The target is a DUF1883 domain-containing protein, with this sequence: MARVKASLKLFGGDTVVVRCSERCHIHLMSENKRLKETQTDILSVQDRDNAWLTVPYTGVWNVLIDSHSQSLEHSISYIAA

The starting antibody Fv, numbered sequentially along each chain, is: VH: QVQLQESGPGLVKPSETLSLTCTVSGFSVSSYPVHWVRQAPGKGLEWLGVINILGYTFYNTPFTSRLTISVDTSKNQFSLKLSSVTAADTAVYYCARNSDGIYDHWGQGTLVTVSS VL: EIVLTQSPDFQSVTPKEKVTITCRASQSVDSDLHWYQQKPDQSPKLLIKHASTLQSGIPSRFSGSGSGTDFTLTINSLEAEDAATYYCQQYDRTPRTFGQGTKLEIK

This is the structural model for those sequences.
Amino acid sequence: MARVKASLKLFGGDTVVVRCSERCHIHLMSENKRLKETQTDILSVQDRDNAWLTVPYTGVWNVLIDSHSQSLEHSISYIAA
Amino acid sequence: QVQLQESGPGLVKPSETLSLTCTVSGFSVSSYPVHWVRQAPGKGLEWLGVINILGYTFYNTPFTSRLTISVDTSKNQFSLKLSSVTAADTAVYYCARNSDGIYDHWGQGTLVTVSS
Amino acid sequence: EIVLTQSPDFQSVTPKEKVTITCRASQSVDSDLHWYQQKPDQSPKLLIKHASTLQSGIPSRFSGSGSGTDFTLTINSLEAEDAATYYCQQYDRTPRTFGQGTKLEIK
């Protein structure tokens, strides 16, 4: 079940770091998709308890965490480049 | 007043390591990323890489195997090392502070010549 | 990688004339495009940020416009001190890239 966990204003090259208490699916989606770059508008890591996702361009990016657990704990941070 | 100043040897022999420091004042090294940019004589500006406020580094693709950027917070200094240099690495080297996606302050630059 | 192509490479200009420099990006950089001035033997100096915002302390004769792929730097009435090389720079993607530069000289 996917949920929006954060909206982040990031510069291209910034890296989002997500950690989860269990294995989950983690997605980073551009809020303002660019028409020619749909393949780069969504970054995903499946079946992991952590992710390091580098955004390809500047904008607002939404972090979504898809988990089966009702008691998921998580942390979201980013490393500016 | 924010200041950055590059320093290092002006002459480096081919195949050796170029080593520079950038001494900063007027801001905390933990609050702003610092980028390195170079300019070969008579040529344009070339981005080399960055060290962010957490100490992570990102390098331009041609330099990933040769470039090391680091920070010493106790000395308010950033460092650049470029290994295995050739004449193509002759340039003025700048450090620049990044704020909100722009380079608002630059050092004066230091010329490094790679020659036998 | 985003290639920024400036035009012209070089221009010789009479004082008080209007100067226009263009920068074209190989892919959209939205408004994450900045302009720098570099005088001989000096470091670059920020002029225009975010395509169109004048940096503090920069004379109002400088202006910038554009978004996406096509950008323009304008000097409305050239002064002798404006003889320099001008660079556009994008911060939308890594690696950060600069245009090749436009050199302005005074006739």
């Amino acid at each position: 079940m996917a949920r929006v966990k954060a909206s982040l204003k990031l510069f291209g090259g910034d890296t989002v770091v997500v950690r989860c208490s269990e294995r989950c699916h983690i997605h980073l989606m551009s809020e303002n998709k660019r028409l020619k770059e749909t393949q780069t508008d969504i970054l995903s890591v499946q079946d992991r308890d952590n992710a390091w996702l580098t955004v390809p361009y500047t904008g607002v990016w939404n972090v979504l965490i898809d988990s089966h657990s009702q008691s998921l704990e998580h942390s979201i941070s980013y490393i500016a480049a | 007043q924010v200041q950055l100043q590059e320093s290092g040897p002006g002459l480096v022999k081919p195949s050796e390591t170029l080593s520079l420091t950038c001494t900063v004042s007027g801001f905390s090294v933990s609050s702003y990323p610092v980028h390195w940019v170079r300019q070969a004589p008579g040529k344009g500006l070339e981005w080399l890489g960055v060290i962010n406020i957490l100490g992570y580094t990102f390098y331009n693709t041609p330099f990933t195997s040769r470039l090391t950027i680091s920070v010493d917070t106790s000395k308010n200094q950033f460092s650049l090392k470029l290994s295995s240099v050739t004449a193509a690495d002759t340039a003025v080297y700048y450090c620049a502070r990044n704020s909100d996606g722009i380079y608002d302050h630059w050092g004066q630059g230091t010329l490094v010549t790679v020659s036998s | 990688e985003i290639v920024l192509t400036q035009s012209p490479d070089f221009q010789s200009v009479t004082p008080k004339e209007k100067v226009t420099i263009t920068c074209r990006a190989s892919q959209s950089v939205d408004s994450d495009l900045h302009w720098y001035q570099q005088k001989p033997d000096q470091s670059p100096k920020l002029l225009i940020k975010h395509a169109s915002t004048l940096q503090s302390g920069i004379p109002s004769r400088f202006s910038g416009s554009g978004s996406g792929t096509d950008f323009t730097l304008t000097i409305n009435s050239l002064e002798a001190e404006d003889a320099a090389t001008y660079y556009c720079q994008q911060y939308d993607r890594t690696p950060r890239t600069f245009g090749q530069g436009t050199k302005l000289e005074i006739k």

Every structure and outcome here is a computed prediction, and none comes from an assay.

We begin with light-chain Asp92→Ile. The aspartate forms a salt bridge with target Arg34 and hydrogen bonds with target Gly12 and Thr58, largely through its backbone. With this swap, the predicted association with the target seems to deteriorate. The mutant has no reliable pose, but isoleucine cannot pair with an arginine's charge, which is a plausible cost. We keep the start as our working design.

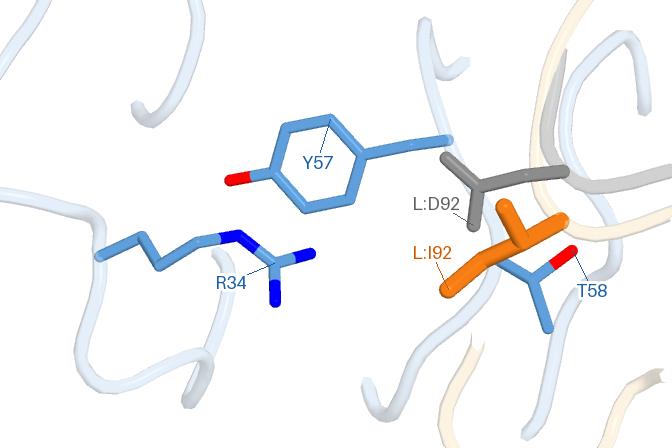
Light-chain Asp92→Ile, with the old side chain gray, the new one orange, and target Arg34, Tyr57 and Thr58 blue. The close-ups each come from a single predicted structure, whose polar contacts are dashed; some don't hold up in repeat predictions, and the text doesn't count them.

Next door is light-chain Arg93→Val. This arginine lies against target Tyr57 and forms a salt bridge with target Glu37, though it also sits near the like charge of target Arg34. Against the working design, valine likely loses on predicted binding. Its placement is uncertain, but relieving the repulsion may not repay the loss of a long side chain's contacts.

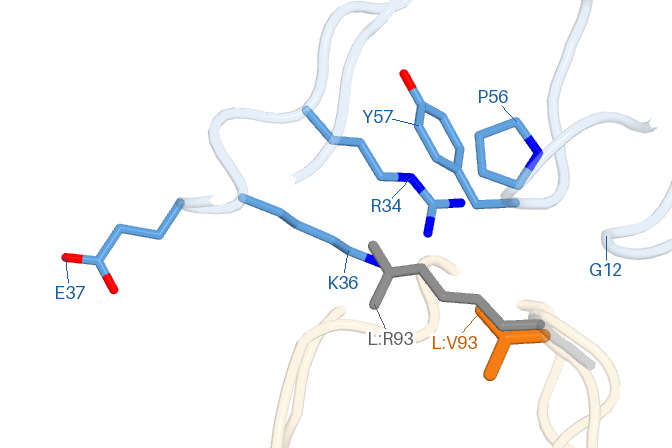
Light-chain Arg93→Val, with target Arg34, Glu37 and Tyr57.

Light-chain Asp30→Leu changes a residue that only grazes target Arg34. This mutant is predicted to be a weaker hit than the working design. We have no trustworthy pose to inspect, but a negative charge near that arginine may help even without close contact.

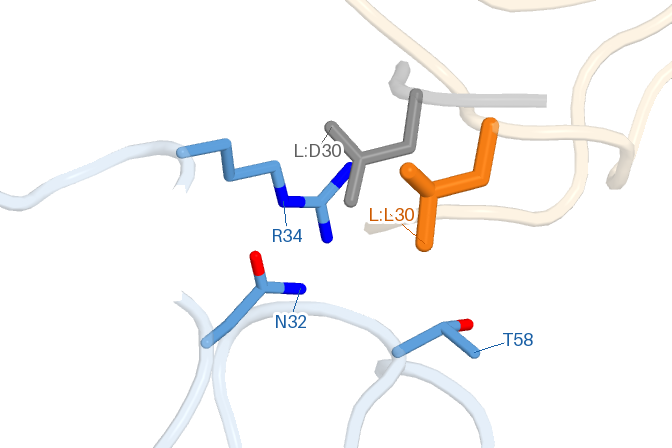
Light-chain Asp30→Leu, with target Asn32, Arg34 and Thr58.

Over in CDR-H3, heavy-chain Gly101→Lys replaces a glycine that just brushes target Phe11. Should this swap be made, recognition of the target is expected to deteriorate. The mutant settles into no clear arrangement, and perhaps a long, charged side chain fits poorly beside that aromatic ring.

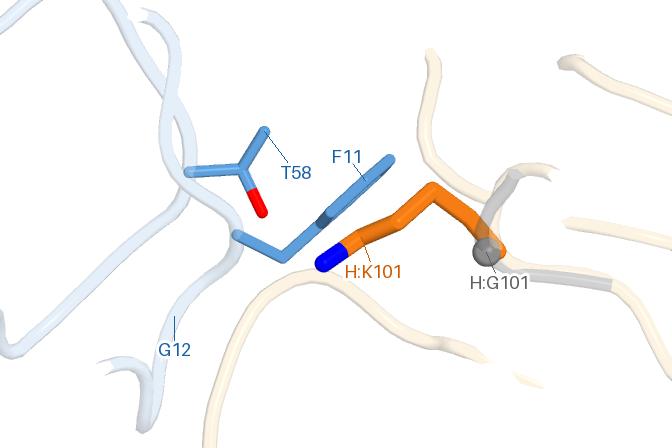
Heavy-chain Gly101→Lys, laid onto the earlier design's pose, with target Phe11, Gly12 and Thr58.

Now take heavy-chain Ile53→Thr in CDR-H2, where the isoleucine has no lasting contact with the target. Swap in threonine and the antibody ends up a stronger predicted binder. Threonine makes no lasting contact either, so the contacts don't explain the gain. This mutant becomes the working design.

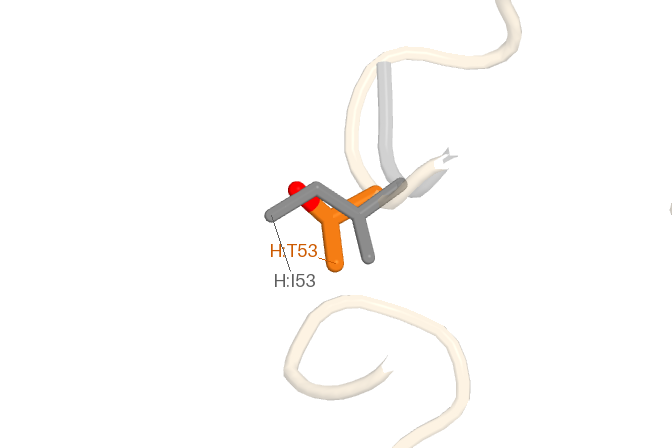
Heavy-chain Ile53→Thr, with no target residue close enough to draw.

The next mutant pairs heavy-chain Phe58→Leu with light-chain Asp30→Arg. The phenylalanine rests on target Ile79 and Ala81, while the aspartate skims target Arg34. Here is the call: predicted binding is sharply down. No dependable pose emerges. Putting one arginine near another could cause repulsion, although this pair alone cannot tell us which swap is responsible.

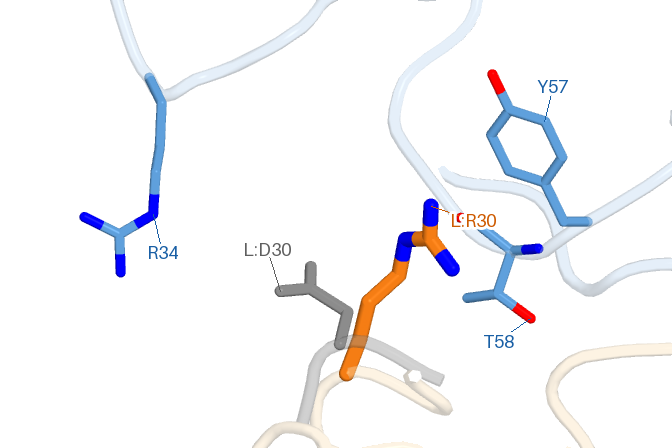
Light-chain Asp30→Arg, with target Arg34, Tyr57 and Thr58.

Heavy-chain Phe58→Met trades that same ring on target Ile79 and Ala81 for a flexible side chain. With methionine, the modelled association seems to hold. The new residue leans on target Gly13. Heavy-chain Pro33 now meets target Ala80 and Ala81, and heavy-chain His35 hydrogen-bonds to the Ala81 backbone, while heavy-chain Asn52 loses its bond to Ala80. These changes may cancel out, and we keep phenylalanine.

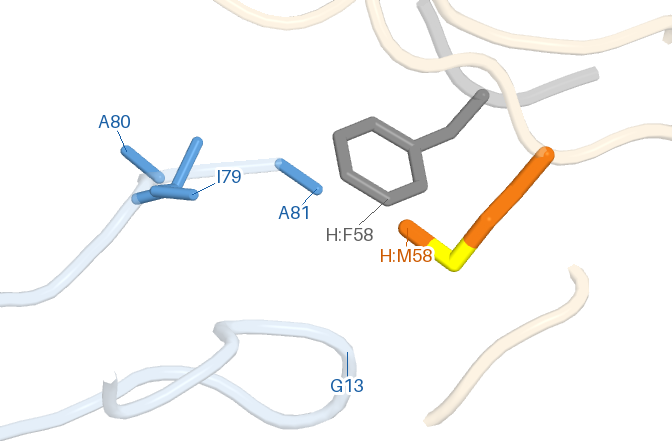
Heavy-chain Phe58→Met, with target Gly13, Ile79, Ala80 and Ala81.

Back in CDR-L3, light-chain Arg96→Trp replaces an arginine that hydrogen-bonds to the backbone of target Gly12 and Ala81. Against the working design, tryptophan likely loses on computed binding, and by a wide margin. Its contacts can't be assigned, but a rigid ring system probably cannot reproduce arginine's reach and multiple hydrogen-bond donors.

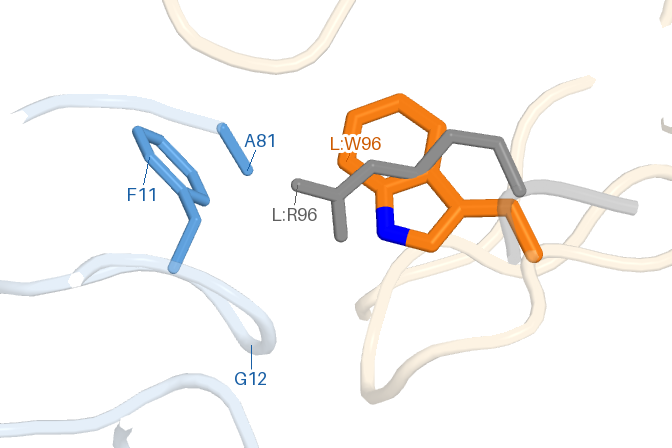
Light-chain Arg96→Trp, with target Phe11, Gly12 and Ala81.

Now consider two light-chain swaps together, Ser28→Glu and Arg96→Leu. The serine hardly reaches target Arg34, and the arginine makes the backbone bonds we just saw. This mutant is predicted to be a far weaker hit than the working design. It has no convincing pose. The loss of arginine's donors is a natural suspect, though the glutamate's share is unknown.

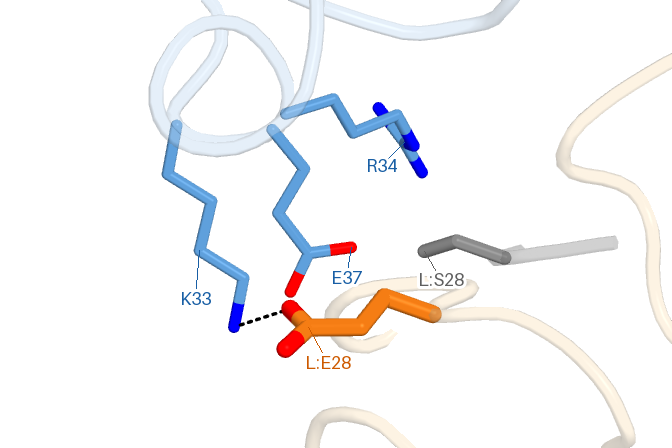
Light-chain Ser28→Glu, with target Lys33, Arg34 and Glu37.

Another pair is heavy-chain Asn52→Lys with light-chain Arg93→Lys. The asparagine touches target Ala80 and hydrogen-bonds to its backbone, while the arginine lies on target Tyr57, near Arg34. Should both swaps be made, recognition is expected to deteriorate badly. Without a reliable structure, we can't say whether either lysine or their combination upsets the fit.

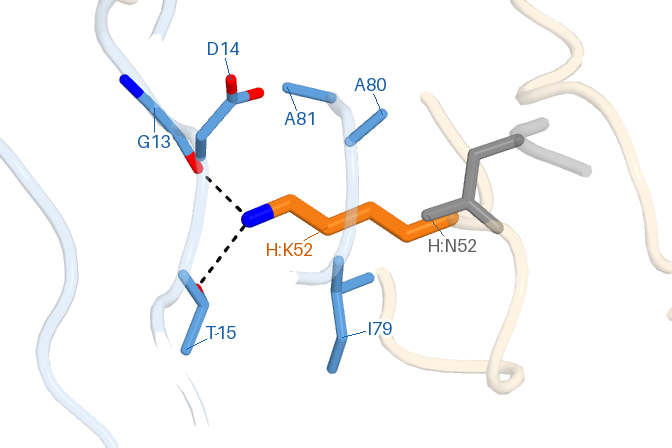
Heavy-chain Asn52→Lys, with target Gly13, Asp14, Ile79, Ala80 and Ala81.

What about heavy-chain Phe58→Leu alone, again replacing the ring on target Ile79 and Ala81? Swap in leucine and the antibody is predicted to bind much like the working design. Leucine only grazes Ala81, while heavy-chain Asn52 gains contact with target Ile79 and light-chain Tyr91 bonds to the target's Ala81 backbone. We don't adopt it, but it points to light-chain Asp30→Arg as the likelier trouble in that earlier pair.

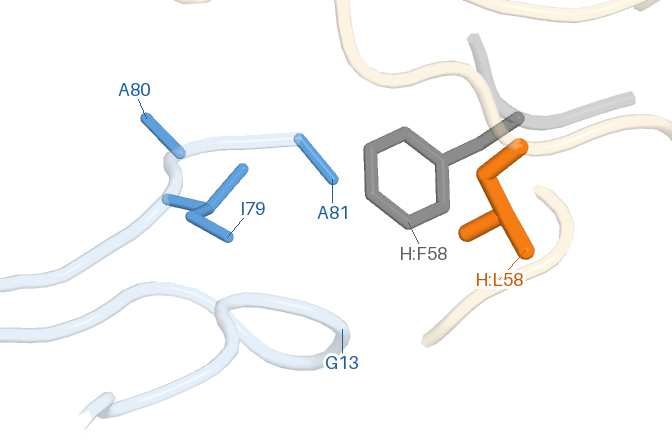
Heavy-chain Phe58→Leu, with target Gly13, Ile79, Ala80 and Ala81.

In CDR-L1, light-chain Asp32→Tyr replaces a residue that both touches and hydrogen-bonds to target Thr58. Here is the call: predicted binding is up, and by a lot. Tyrosine stays against Thr58 without the hydrogen bond. Heavy-chain Pro33 and His35 engage the target's terminal alanines, while contacts fall away between heavy-chain Asn52 and target Ala80, heavy-chain Tyr56 and target Ile79, and light-chain Asp92 and target Gly12. A broad, neutral ring may cover this patch better than a carboxylate, which is costly to bury. We carry tyrosine forward.

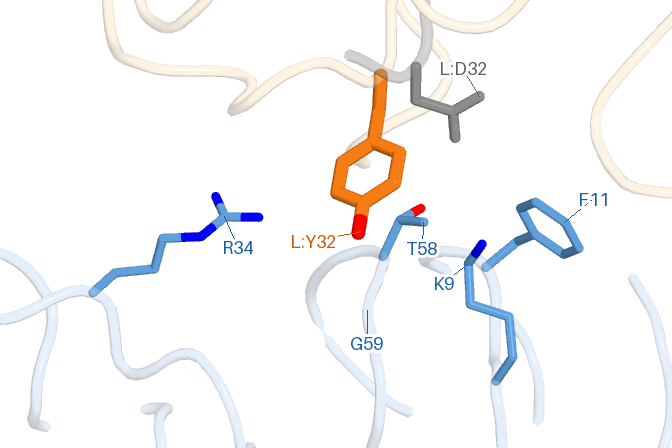
Light-chain Asp32→Tyr, with target Phe11, Thr58 and Gly59.

Heavy-chain Leu54→His changes a CDR-H2 residue nestled against target Trp52 and Ile79. With histidine, the computed association seems to hold. It keeps both contacts, although heavy-chain Tyr56 leaves target Trp52. The site appears to tolerate some polarity, and leucine stays.

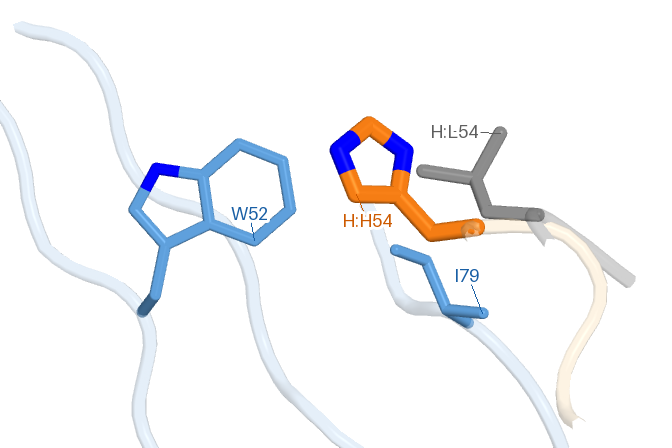
Heavy-chain Leu54→His, with target Trp52 and Ile79.

Heavy-chain Phe58→Tyr adds a hydroxyl to a ring that now rests only on target Ala81. Against the working design, tyrosine likely ties on predicted binding. It makes no persistent target contact, suggesting that this position contributes little. We leave phenylalanine in place.

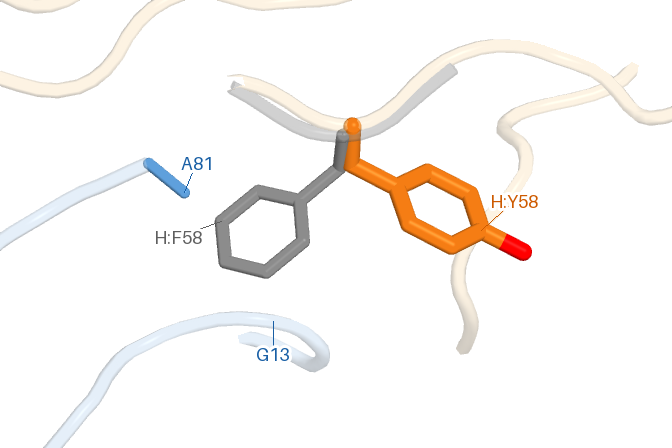
Heavy-chain Phe58→Tyr, with target Gly13 and Ala81.

Next, heavy-chain Asn52→Lys comes with light-chain Thr94→Leu. The asparagine now sits against target Ile79 and Ala81, and the threonine hydrogen-bonds to the backbone of target Gly12. This mutant is predicted to be a stronger hit than the working design. Lysine lies along target Ile79, Ala80 and Ala81 and bonds to the backbone of target Gly13, which leucine also touches. Heavy-chain Thr53 gains a bond to the target's Ala80 backbone, heavy-chain Tyr56 regains target Ile79, and heavy-chain Leu54 leaves target Trp52. Bridging two target segments may be the benefit, but neither swap can take sole credit. Both go forward.

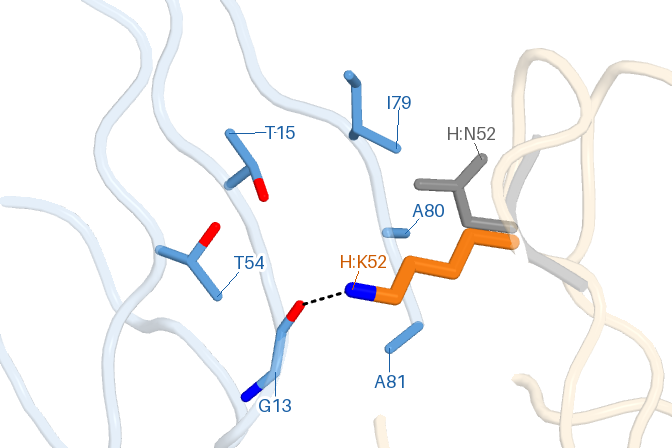
Heavy-chain Asn52→Lys, with target Gly13, Thr15, Ile79, Ala80 and Ala81.

Heavy-chain Gly101→Leu returns us to the glycine at the edge of target Phe11. Should this swap be made, recognition is expected to deteriorate severely. Leucine does press against Phe11, so the contacts alone don't explain the loss. Since lysine also fares poorly here, the loop may need glycine's small size or backbone freedom.

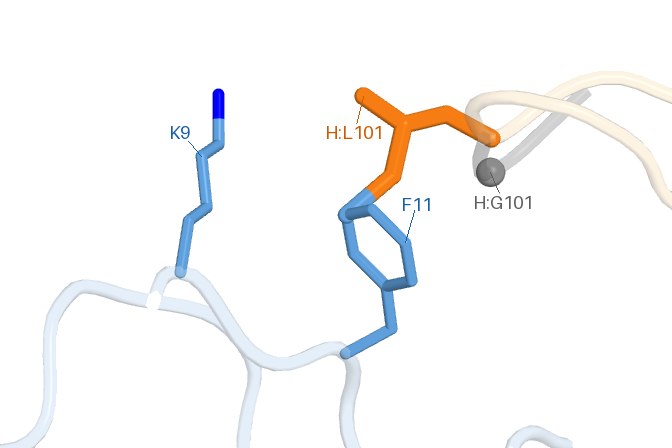
Heavy-chain Gly101→Leu, with target Lys9 and Phe11.

Now we pair heavy-chain His35→Gly with light-chain Tyr32→Glu. The histidine bonds to the backbone of target Ala81, and the tyrosine covers target Thr58 and Gly59. Swap in both and the antibody ends up a weaker predicted binder. Glycine is out of contact, while glutamate meets target Phe11 and Thr58. Heavy-chain Asn98 also loses its bond to target Ala81, though light-chain Tyr91 and Asp92 gain contacts with target Ala81 and Gly12, respectively. The cost could lie in the lost bonds, the return of an acid, or both.

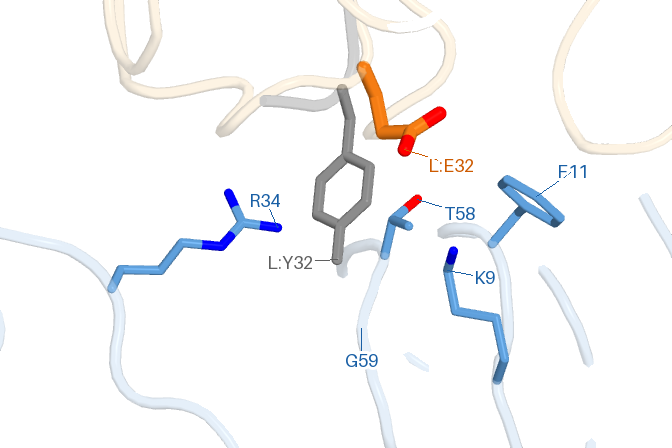
Light-chain Tyr32→Glu, with target Phe11, Thr58 and Gly59.

Light-chain Arg96→Ser shortens a side chain that now bonds to the backbone of target Gly12. Here is the call: predicted binding is steeply down. Serine keeps no hold on the target, and heavy-chain Pro33 leaves target Ala80. New contacts from heavy-chain His35 to target Ala81 and light-chain Asp92 to target Gly12 apparently can't compensate. Serine is polar but probably too short, so arginine stays.

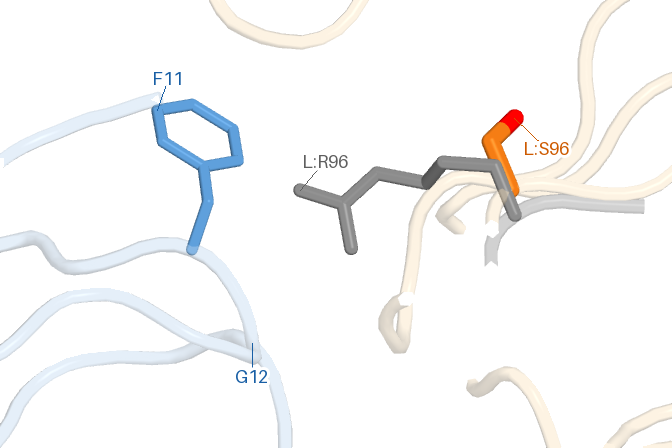
Light-chain Arg96→Ser, with target Phe11 and Gly12.

The best design of the series carries heavy-chain Asn52→Lys and Ile53→Thr with light-chain Asp32→Tyr and Thr94→Leu. It is predicted to bind far better than the start, with a confidently modelled interface, and its sequence is: VH: QVQLQESGPGLVKPSETLSLTCTVSGFSVSSYPVHWVRQAPGKGLEWLGVIKTLGYTFYNTPFTSRLTISVDTSKNQFSLKLSSVTAADTAVYYCARNSDGIYDHWGQGTLVTVSS VL: EIVLTQSPDFQSVTPKEKVTITCRASQSVDSYLHWYQQKPDQSPKLLIKHASTLQSGIPSRFSGSGSGTDFTLTINSLEAEDAATYYCQQYDRLPRTFGQGTKLEIK

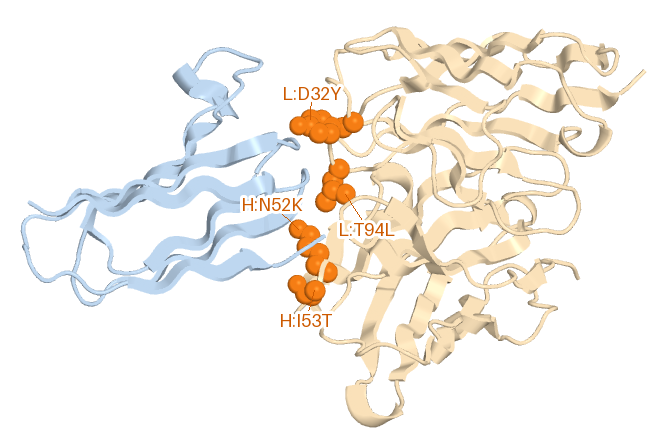
The whole final complex, with the target pale blue, the binder pale orange, and side chains that differ from the start as orange spheres.

So what does this target want? On the light chain, the predictions favor an aromatic ring at 32 over target Thr58 and Gly59, and an arginine at 96 reaching the target's Gly12 backbone. They also favor an acid at 92 for target Arg34 and an arginine at 93 against target Tyr57. Light-chain Tyr91 covers target Phe11, though no swap tests it.

On the heavy chain, they favor enclosing the target's tail, Ile79 to Ala81, with packing from Pro33, Val50, Leu54 and Tyr56 and hydrogen bonds from His35, Thr53 and Asn98. Heavy-chain Lys52 links that tail to target Gly13, but is supported only alongside light-chain Leu94. Heavy-chain 58 accepts several large side chains, and 54 accepts histidine.

The predictions argue against replacing light-chain Arg96, giving up the acids at light-chain 30 and 92 near target Arg34, or putting a bulky side chain in place of heavy-chain Gly101.